# Side-chain substitutions in a nanobody designed against an ABM domain-containing protein

An isoleucine set among aspartates marks this site on the target, an ABM domain-containing protein from Alphaproteobacteria. It lies near the end of a helix that leads into a highly charged strand.

Target sequence: MPVALLITFETSQADHILTQLRAYKEREFDRNPPRGFLRSSVEESAGKVVFRSEWENDDALEYVRDSAPFEACLDLCDIYADDRKDEKIEI

Starting nanobody: QLQLVESGGGLVQAGGSLRLSCTASGSSYLMGWFRQGPGKEREFVASIFIESGRIYYVDSVKGRFTISRDNAKNTLYLQMNSLKSEDTAVYYCAAHTRSGNYSYKHWGKGTRVTVSS

The predicted pose of the binder on its target:
Amino acid sequence: MPVALLITFETSQADHILTQLRAYKEREFDRNPPRGFLRSSVEESAGKVVFRSEWENDDALEYVRDSAPFEACLDLCDIYADDRKDEKIEI
Amino acid sequence: QLQLVESGGGLVQAGGSLRLSCTASGSSYLMGWFRQGPGKEREFVASIFIESGRIYYVDSVKGRFTISRDNAKNTLYLQMNSLKSEDTAVYYCAAHTRSGNYSYKHWGKGTRVTVSS
């Protein structure tokens, strides 16, 4: 069952979050996509930054989600966020 | 509802040291320090993730500032050594709480640090 993870940050410091997410996406998804990775996007709109990733199944997503690079990226985003919401969606 | 109270600010000569404290009224998963200098935007200084112990610093304070936490006292510290005039700012404690799928940032009122030359 394919799944998507949406992480939405509300922030007054979007540039810092965008920098971290775009670098992570390029380094970890675009160059050497993980097993089961489908696609991802980073978008800013209306004072929010949305990081979306899509996966073949839940196990593929959770393996990456538990990885040190992913956690470090989200740590750096959390530092600059006012609020954060995480959503996992079957697609 | 989370309350954060900073202390330890003051006037110090360049090259000196100060230790800031921040006491939280409740639990959080991420605590940190930000600062705002005269006419500048608020900038990140240092943070600690409570469960993992992961620590982050802005480059300009690495090697000079040390963040730490006393879990028994629910208190965050910032040891500031080798202070420079550019460290002059109001220092704010921040903490993040989680409720369900949501995380929220809370701020203290700040403590003033003035570094004279």

All structures and effects on binding described here come from computation, not experiment. Numbering is sequential along each chain and follows no antibody scheme.

Initially, binder F34, F44, S47 and Y56 surround that isoleucine, target I79, while binder R54 and Y56 engage target D75. In the binder's CDR3 loop, N101, S103 and K105 form backbone hydrogen bonds with target strand residues D86, R84 and D82. Each variant is made from and compared with the working design, the best so far.

## 1. Position 99

S to E at position 99 is predicted to be harmless but brings no gain, and is not kept. Neither side chain makes steady contact with the target, which probably explains the indifference.

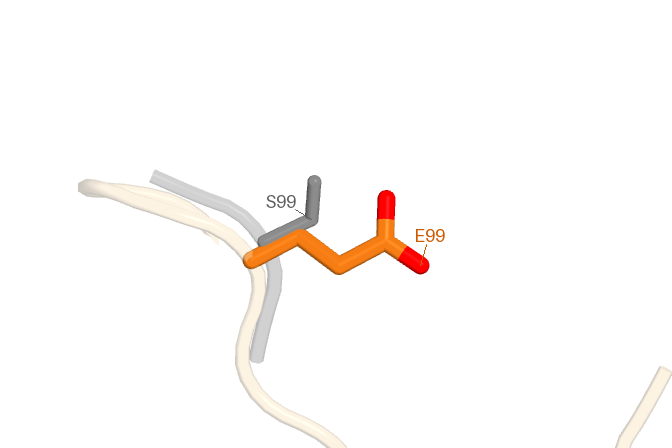
S to E at position 99, with the old side chain gray and the new orange; target residues, blue in close-ups, are too distant to appear. Throughout, dashed lines are the polar contacts of just the one model drawn; a bond that most other predictions lack is treated as absent in the text.

## 2. Position 102

With Y to K at position 102, the modelled interface improves, and the substitution is carried forward. Lysine still lies against target K85 but lacks tyrosine's hydrogen bond to it, while binder F49 gains contact with target D78. A positive charge may suit the generally acidic site, though the local contacts do not explain the gain.

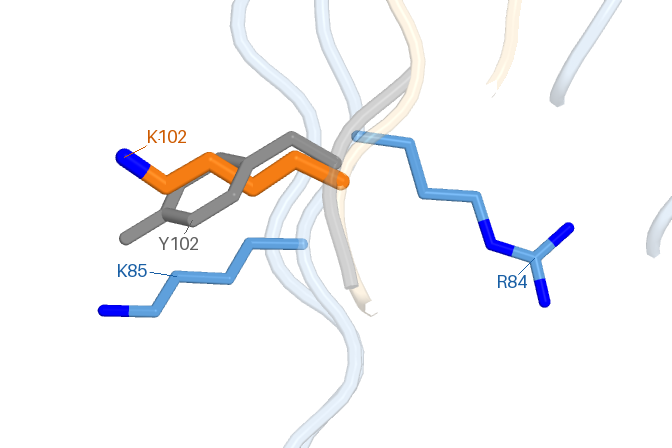
Y to K at position 102, beside target R84 and K85.

## 3. Position 101

N to Q at position 101 is predicted to be severely damaging and is dropped. Asparagine hydrogen-bonds to the backbone of target D86, whereas the variant cannot be placed reliably on the target. The longer side chain may carry its amide beyond the spot that supports strand pairing.

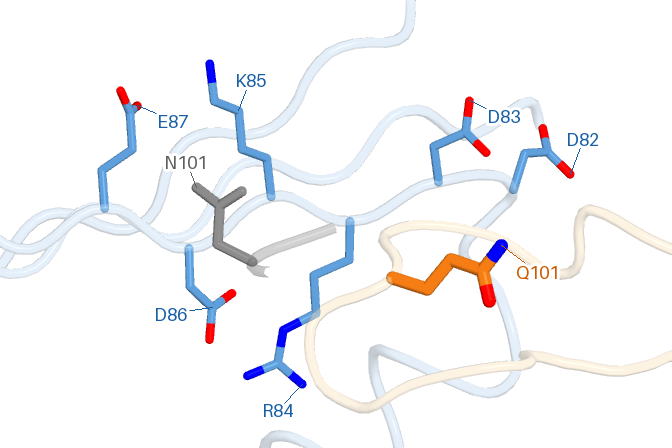
N to Q at position 101, overlaid on the earlier pose along target D82 to E87.

## 4. Position 49

Predicted affinity falls sharply with F to W at position 49, so phenylalanine stays. It rests against target D75, D78 and I79, whereas tryptophan retains only D75. Binder Y29 gains a hydrogen bond to target D78, but binder R54 loses its salt bridge to target E71. The larger ring may fit poorly against the helix.

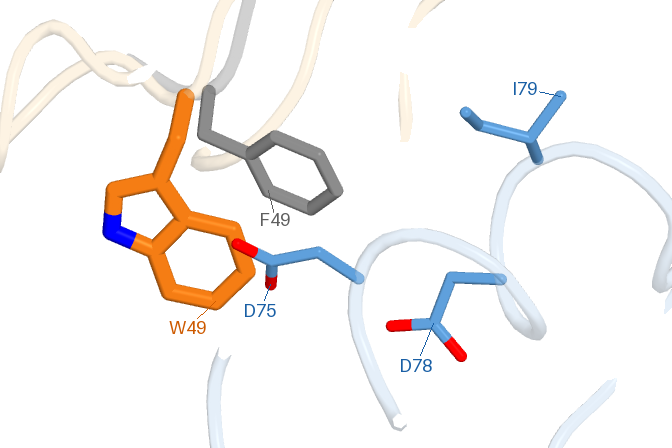
F to W at position 49, with target D75, D78 and I79.

## 5. Position 103

The variant with S to T at position 103 ranks worse and is set aside. Threonine preserves the backbone pairing with target R84 and adds hydrogen bonding and packing there. However, binder K102 now sits near the like charge of target K85, and binder F49 leaves target D78. The branched side chain may shift the paired strands unfavorably.

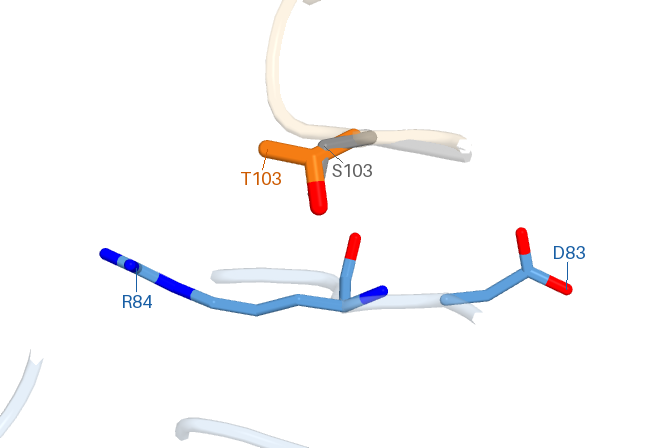
S to T at position 103, next to target D83 and R84.

## 6. Position 56

Y to D at position 56 is predicted to be harmful and is not retained. Tyrosine hydrogen-bonds to target D75 and covers D75, L76 and I79; aspartate only grazes L76 and I79. The salt bridge from binder R54 to target E71 also disappears. New contacts elsewhere apparently cannot offset replacing a ring with a negative charge beside an acidic helix.

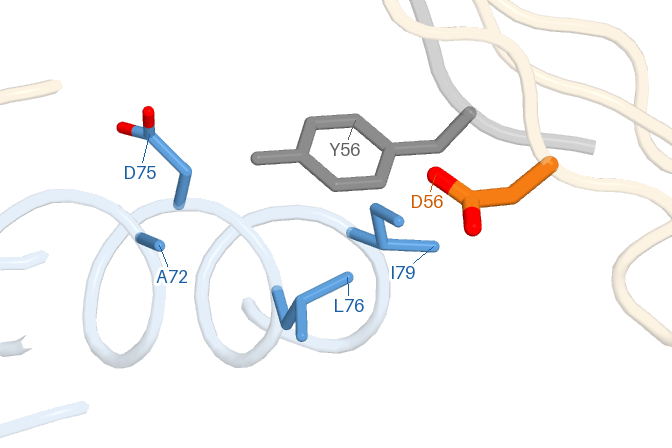
Y to D at position 56, facing target A72, D75, L76 and I79.

## 7. Position 105

With K to I at position 105, the modelled interface deteriorates greatly, and lysine remains. Pairing and packing with target D82 survive, but isoleucine cannot reproduce lysine's hydrogen bond to the target I79 backbone. Binder Y56 also loses its bond to target D75, although binder H96 gains bonds to the target backbone. The helix end seems to favor a long, positive hydrogen-bond donor.

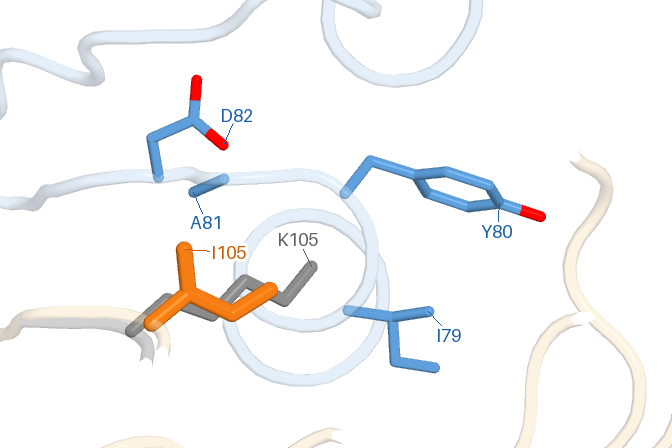
K to I at position 105, near target I79, Y80, A81 and D82.

## 8. Position 105

K to R at position 105 is predicted to be tolerated, ranking about level with the working design without replacing it. Arginine keeps lysine's contacts, adding a hydrogen bond to the target A81 backbone and a salt bridge to target D82. This supports a preference for a positive donor, which lysine apparently already satisfies.

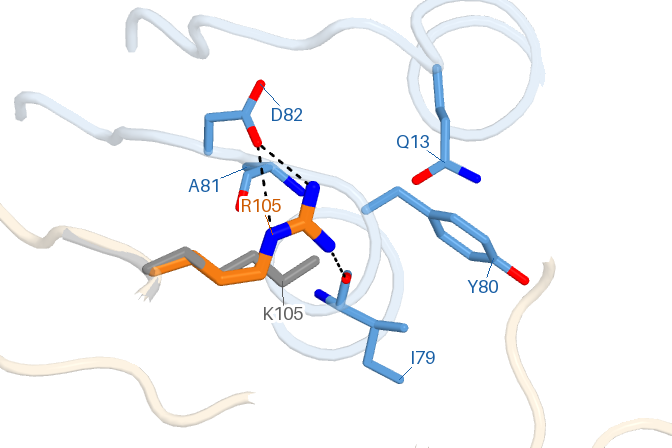
K to R at position 105, with target Q13 and I79 to D82.

## 9. Position 49

F to H at position 49 is predicted to be advantageous and enters the working design. Histidine keeps contact with target D75 but gives up D78 and I79. Binder Y29 gains a hydrogen bond to target D78, binder L30 moves from target D78 to D75, and binder R54 reaches target A72. Tryptophan shows several of the same changes, so the benefit more likely comes from a smaller, polar ring suiting these aspartates.

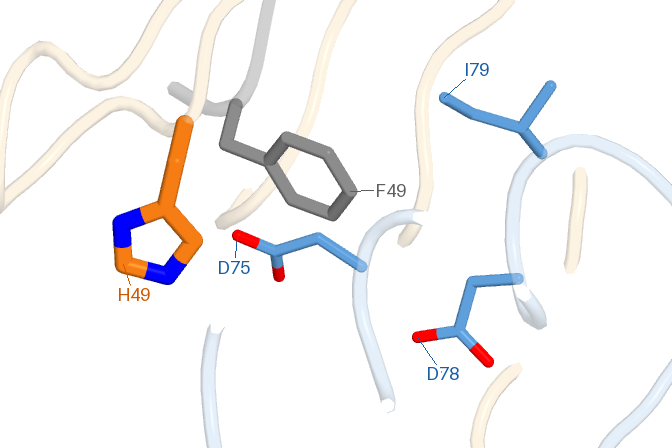
F to H at position 49, against target D75, D78 and I79.

## 10. Position 30

L to N at position 30 ranks far worse and is discarded. Leucine lies against target D75, while the asparagine variant has no dependable modelled arrangement. Since the residues are similar in size, nonpolar packing probably matters here, even beside a charged residue.

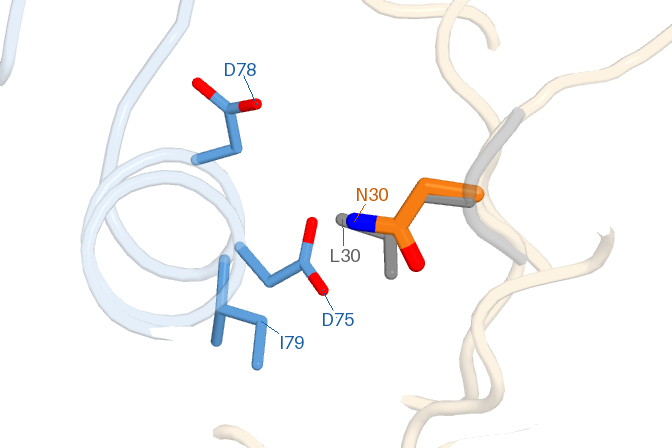
L to N at position 30, superimposed on the earlier pose with target D75, D78 and I79.

## 11. Position 96

Predicted affinity hardly moves with H to R at position 96, and histidine stays. Both residues touch target D78, but arginine adds a salt bridge to it and hydrogen bonds to the backbone of target D78, A81 and D82. The cost of ordering and desolvating a long, charged side chain may cancel these gains.

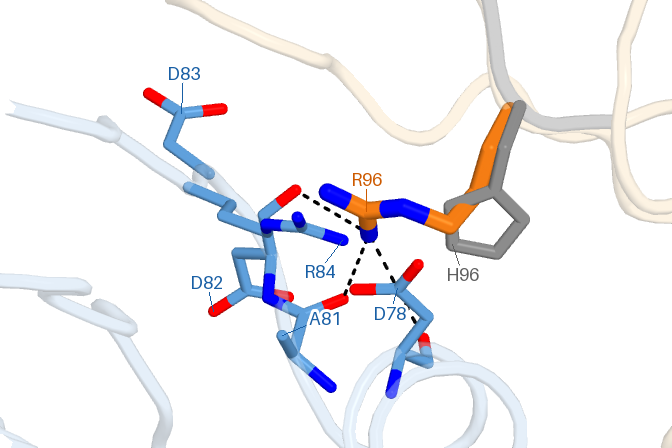
H to R at position 96, among target D78 and A81 to R84.

## 12. Position 47

S to K at position 47 is predicted to be very harmful and is not adopted. Serine sits directly against target I79; with lysine, the binder's placement becomes uncertain. The largely nonpolar enclosure around I79 probably cannot accommodate the extra length and charge.

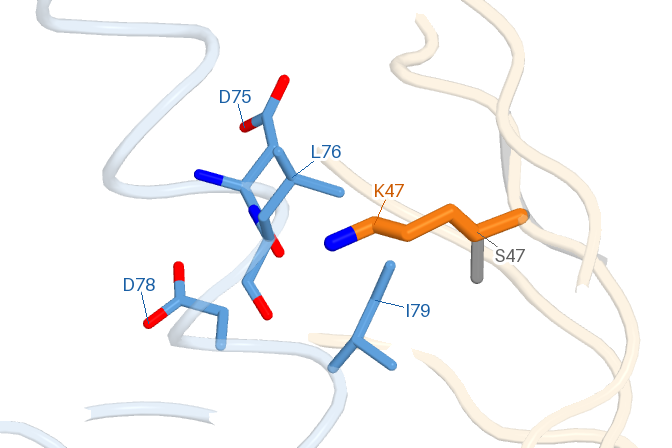
S to K at position 47, overlaid on the earlier pose beside target D75, L76, D78 and I79.

## 13. Position 56

After Y to R at position 56, predicted affinity falls steeply, so tyrosine is retained. No reliable complex emerges to show what replaces its contacts with target D75, L76 and I79. Both negative and positive replacements fare poorly, suggesting that the ring and hydroxyl matter more than charge complementarity.

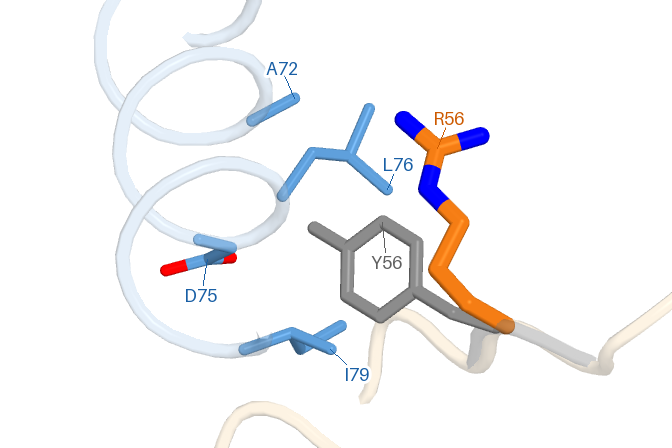
Y to R at position 56, placed on the earlier pose with target A72, D75, L76 and I79.

## 14. Position 29

Y to N at position 29 makes the modelled interface deteriorate markedly and is dropped. Tyrosine hydrogen-bonds to target D78, whereas asparagine makes no lasting target contact, and binder L30 loses touch with target D75. The shorter side chain may neither reach the helix nor support its neighbor.

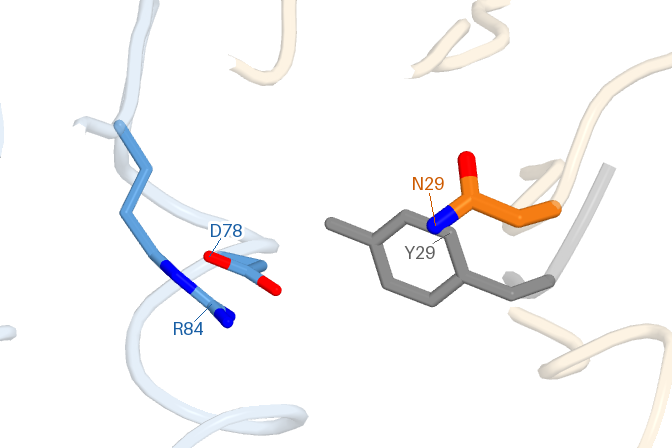
Y to N at position 29, near target D78 and R84.

## 15. Position 29

Y to F at position 29 is predicted to be harmless, with no advantage that would change the working design. Phenylalanine loses the hydrogen bond and only brushes target D78, while binder L30 shifts from target D75 to D78. Set beside the asparagine result, this suggests that the aromatic ring matters and the hydroxyl is dispensable.

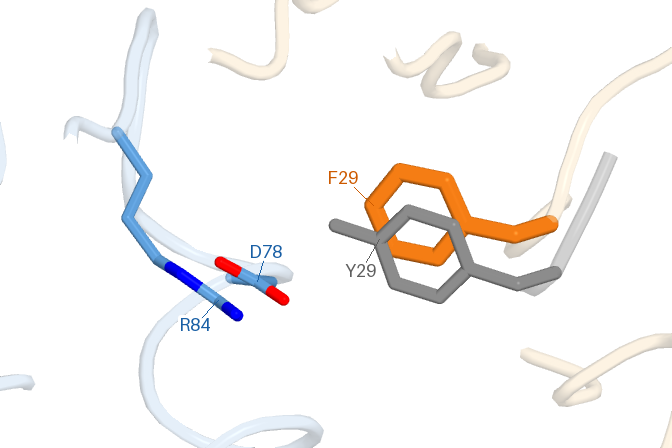
Y to F at position 29, with target D78 and R84.

## 16. Position 102

The variant with K to H at position 102 ranks about the same, and lysine remains. Either residue rests on target K85, and binder Y104 gains packing with target D83. Because histidine is mostly neutral, the earlier gain here may owe more to removing tyrosine than to adding charge.

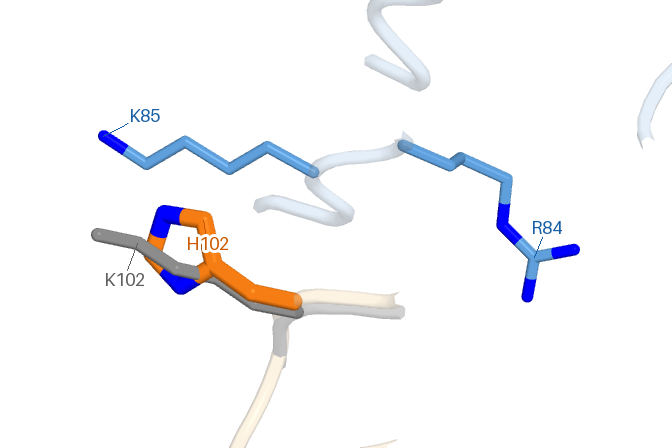
K to H at position 102, alongside target R84 and K85.

## 17. Position 96

H to F at position 96 is predicted to be damaging and is not kept. Phenylalanine extends the packing from target D78 to I79, but binder S47 loses contact with I79, and binder K105 loses its backbone pairing with target D82. Unlike polar histidine or arginine, a hydrophobic ring may disturb the fit where helix meets strand.

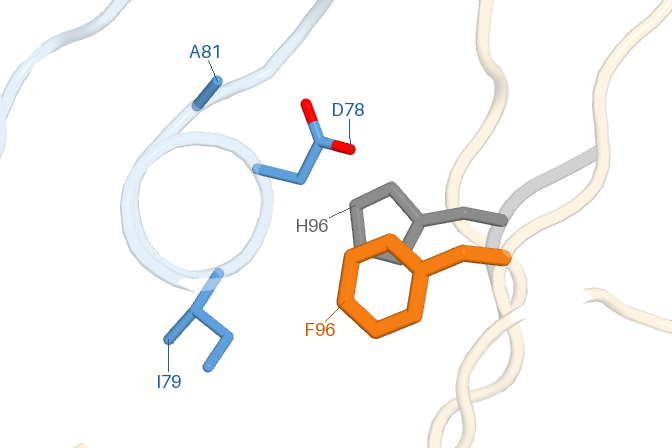
H to F at position 96, beside target D78, I79 and A81.

## 18. Position 29

With Y to R at position 29, predicted affinity falls greatly, and tyrosine stays. Arginine replaces the hydrogen bond to target D78 with a salt bridge but approaches the positive target R84, while binder R54 loses contact with target A72. Repulsion may compound the loss of the aromatic ring.

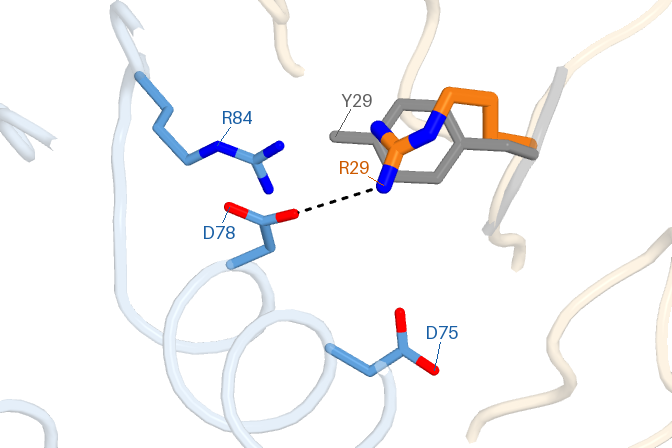
Y to R at position 29, with target D75, D78 and R84.

## 19. Position 104

Y to K at position 104 is predicted to be helpful and is carried forward. Both side chains merely skim target D82 and D83, so direct contacts do not explain the improvement. Longer-range attraction between lysine and these aspartates is a plausible cause.

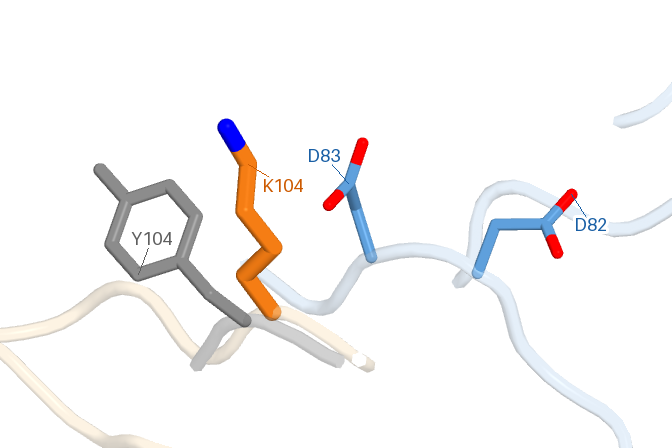
Y to K at position 104, near target D82 and D83.

## The final design and what the target favors

The best design combines F to H at position 49, Y to K at position 102 and Y to K at position 104. It ranks far better than the starting nanobody, and its interface is predicted with confidence.

Final nanobody: QLQLVESGGGLVQAGGSLRLSCTASGSSYLMGWFRQGPGKEREFVASIHIESGRIYYVDSVKGRFTISRDNAKNTLYLQMNSLKSEDTAVYYCAAHTRSGNKSKKHWGKGTRVTVSS

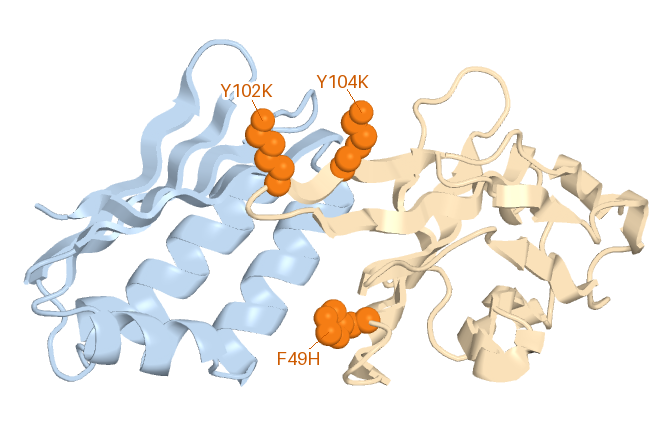
The final complex, with the target pale blue, the binder pale orange and side chains that differ from the start as orange spheres.

Along the target helix, the predictions favor enclosing I79 with binder F34, F44, a small residue at position 47 and tyrosine at 56, while binder R54 forms salt bridges to target E71 and D75. The roles of F34, F44 and R54 are inferred from contacts alone. Nearby, the binder fares best with an aromatic ring at 29, leucine at 30, a compact histidine at 49 and a polar donor, histidine or arginine, at 96.

Along the target strand, the predictions favor backbone pairing through binder N101, S103 and position 105, where lysine or arginine also reaches the end of the helix. Between these anchors, lysine or histidine at 102 and lysine at 104 are preferred to tyrosine.

The predictions disfavor extra bulk at binder positions 47, 49, 101 and 103, loss of the ring at 29 or 56, a polar replacement at 30, and hydrophobic replacements at 96 or 105. Although the site is acidic, added positive charge is predicted to help only at the lightly engaged CDR3 positions 102 and 104, and to be strongly damaging at 29, 47 and 56, where shape appears to matter more.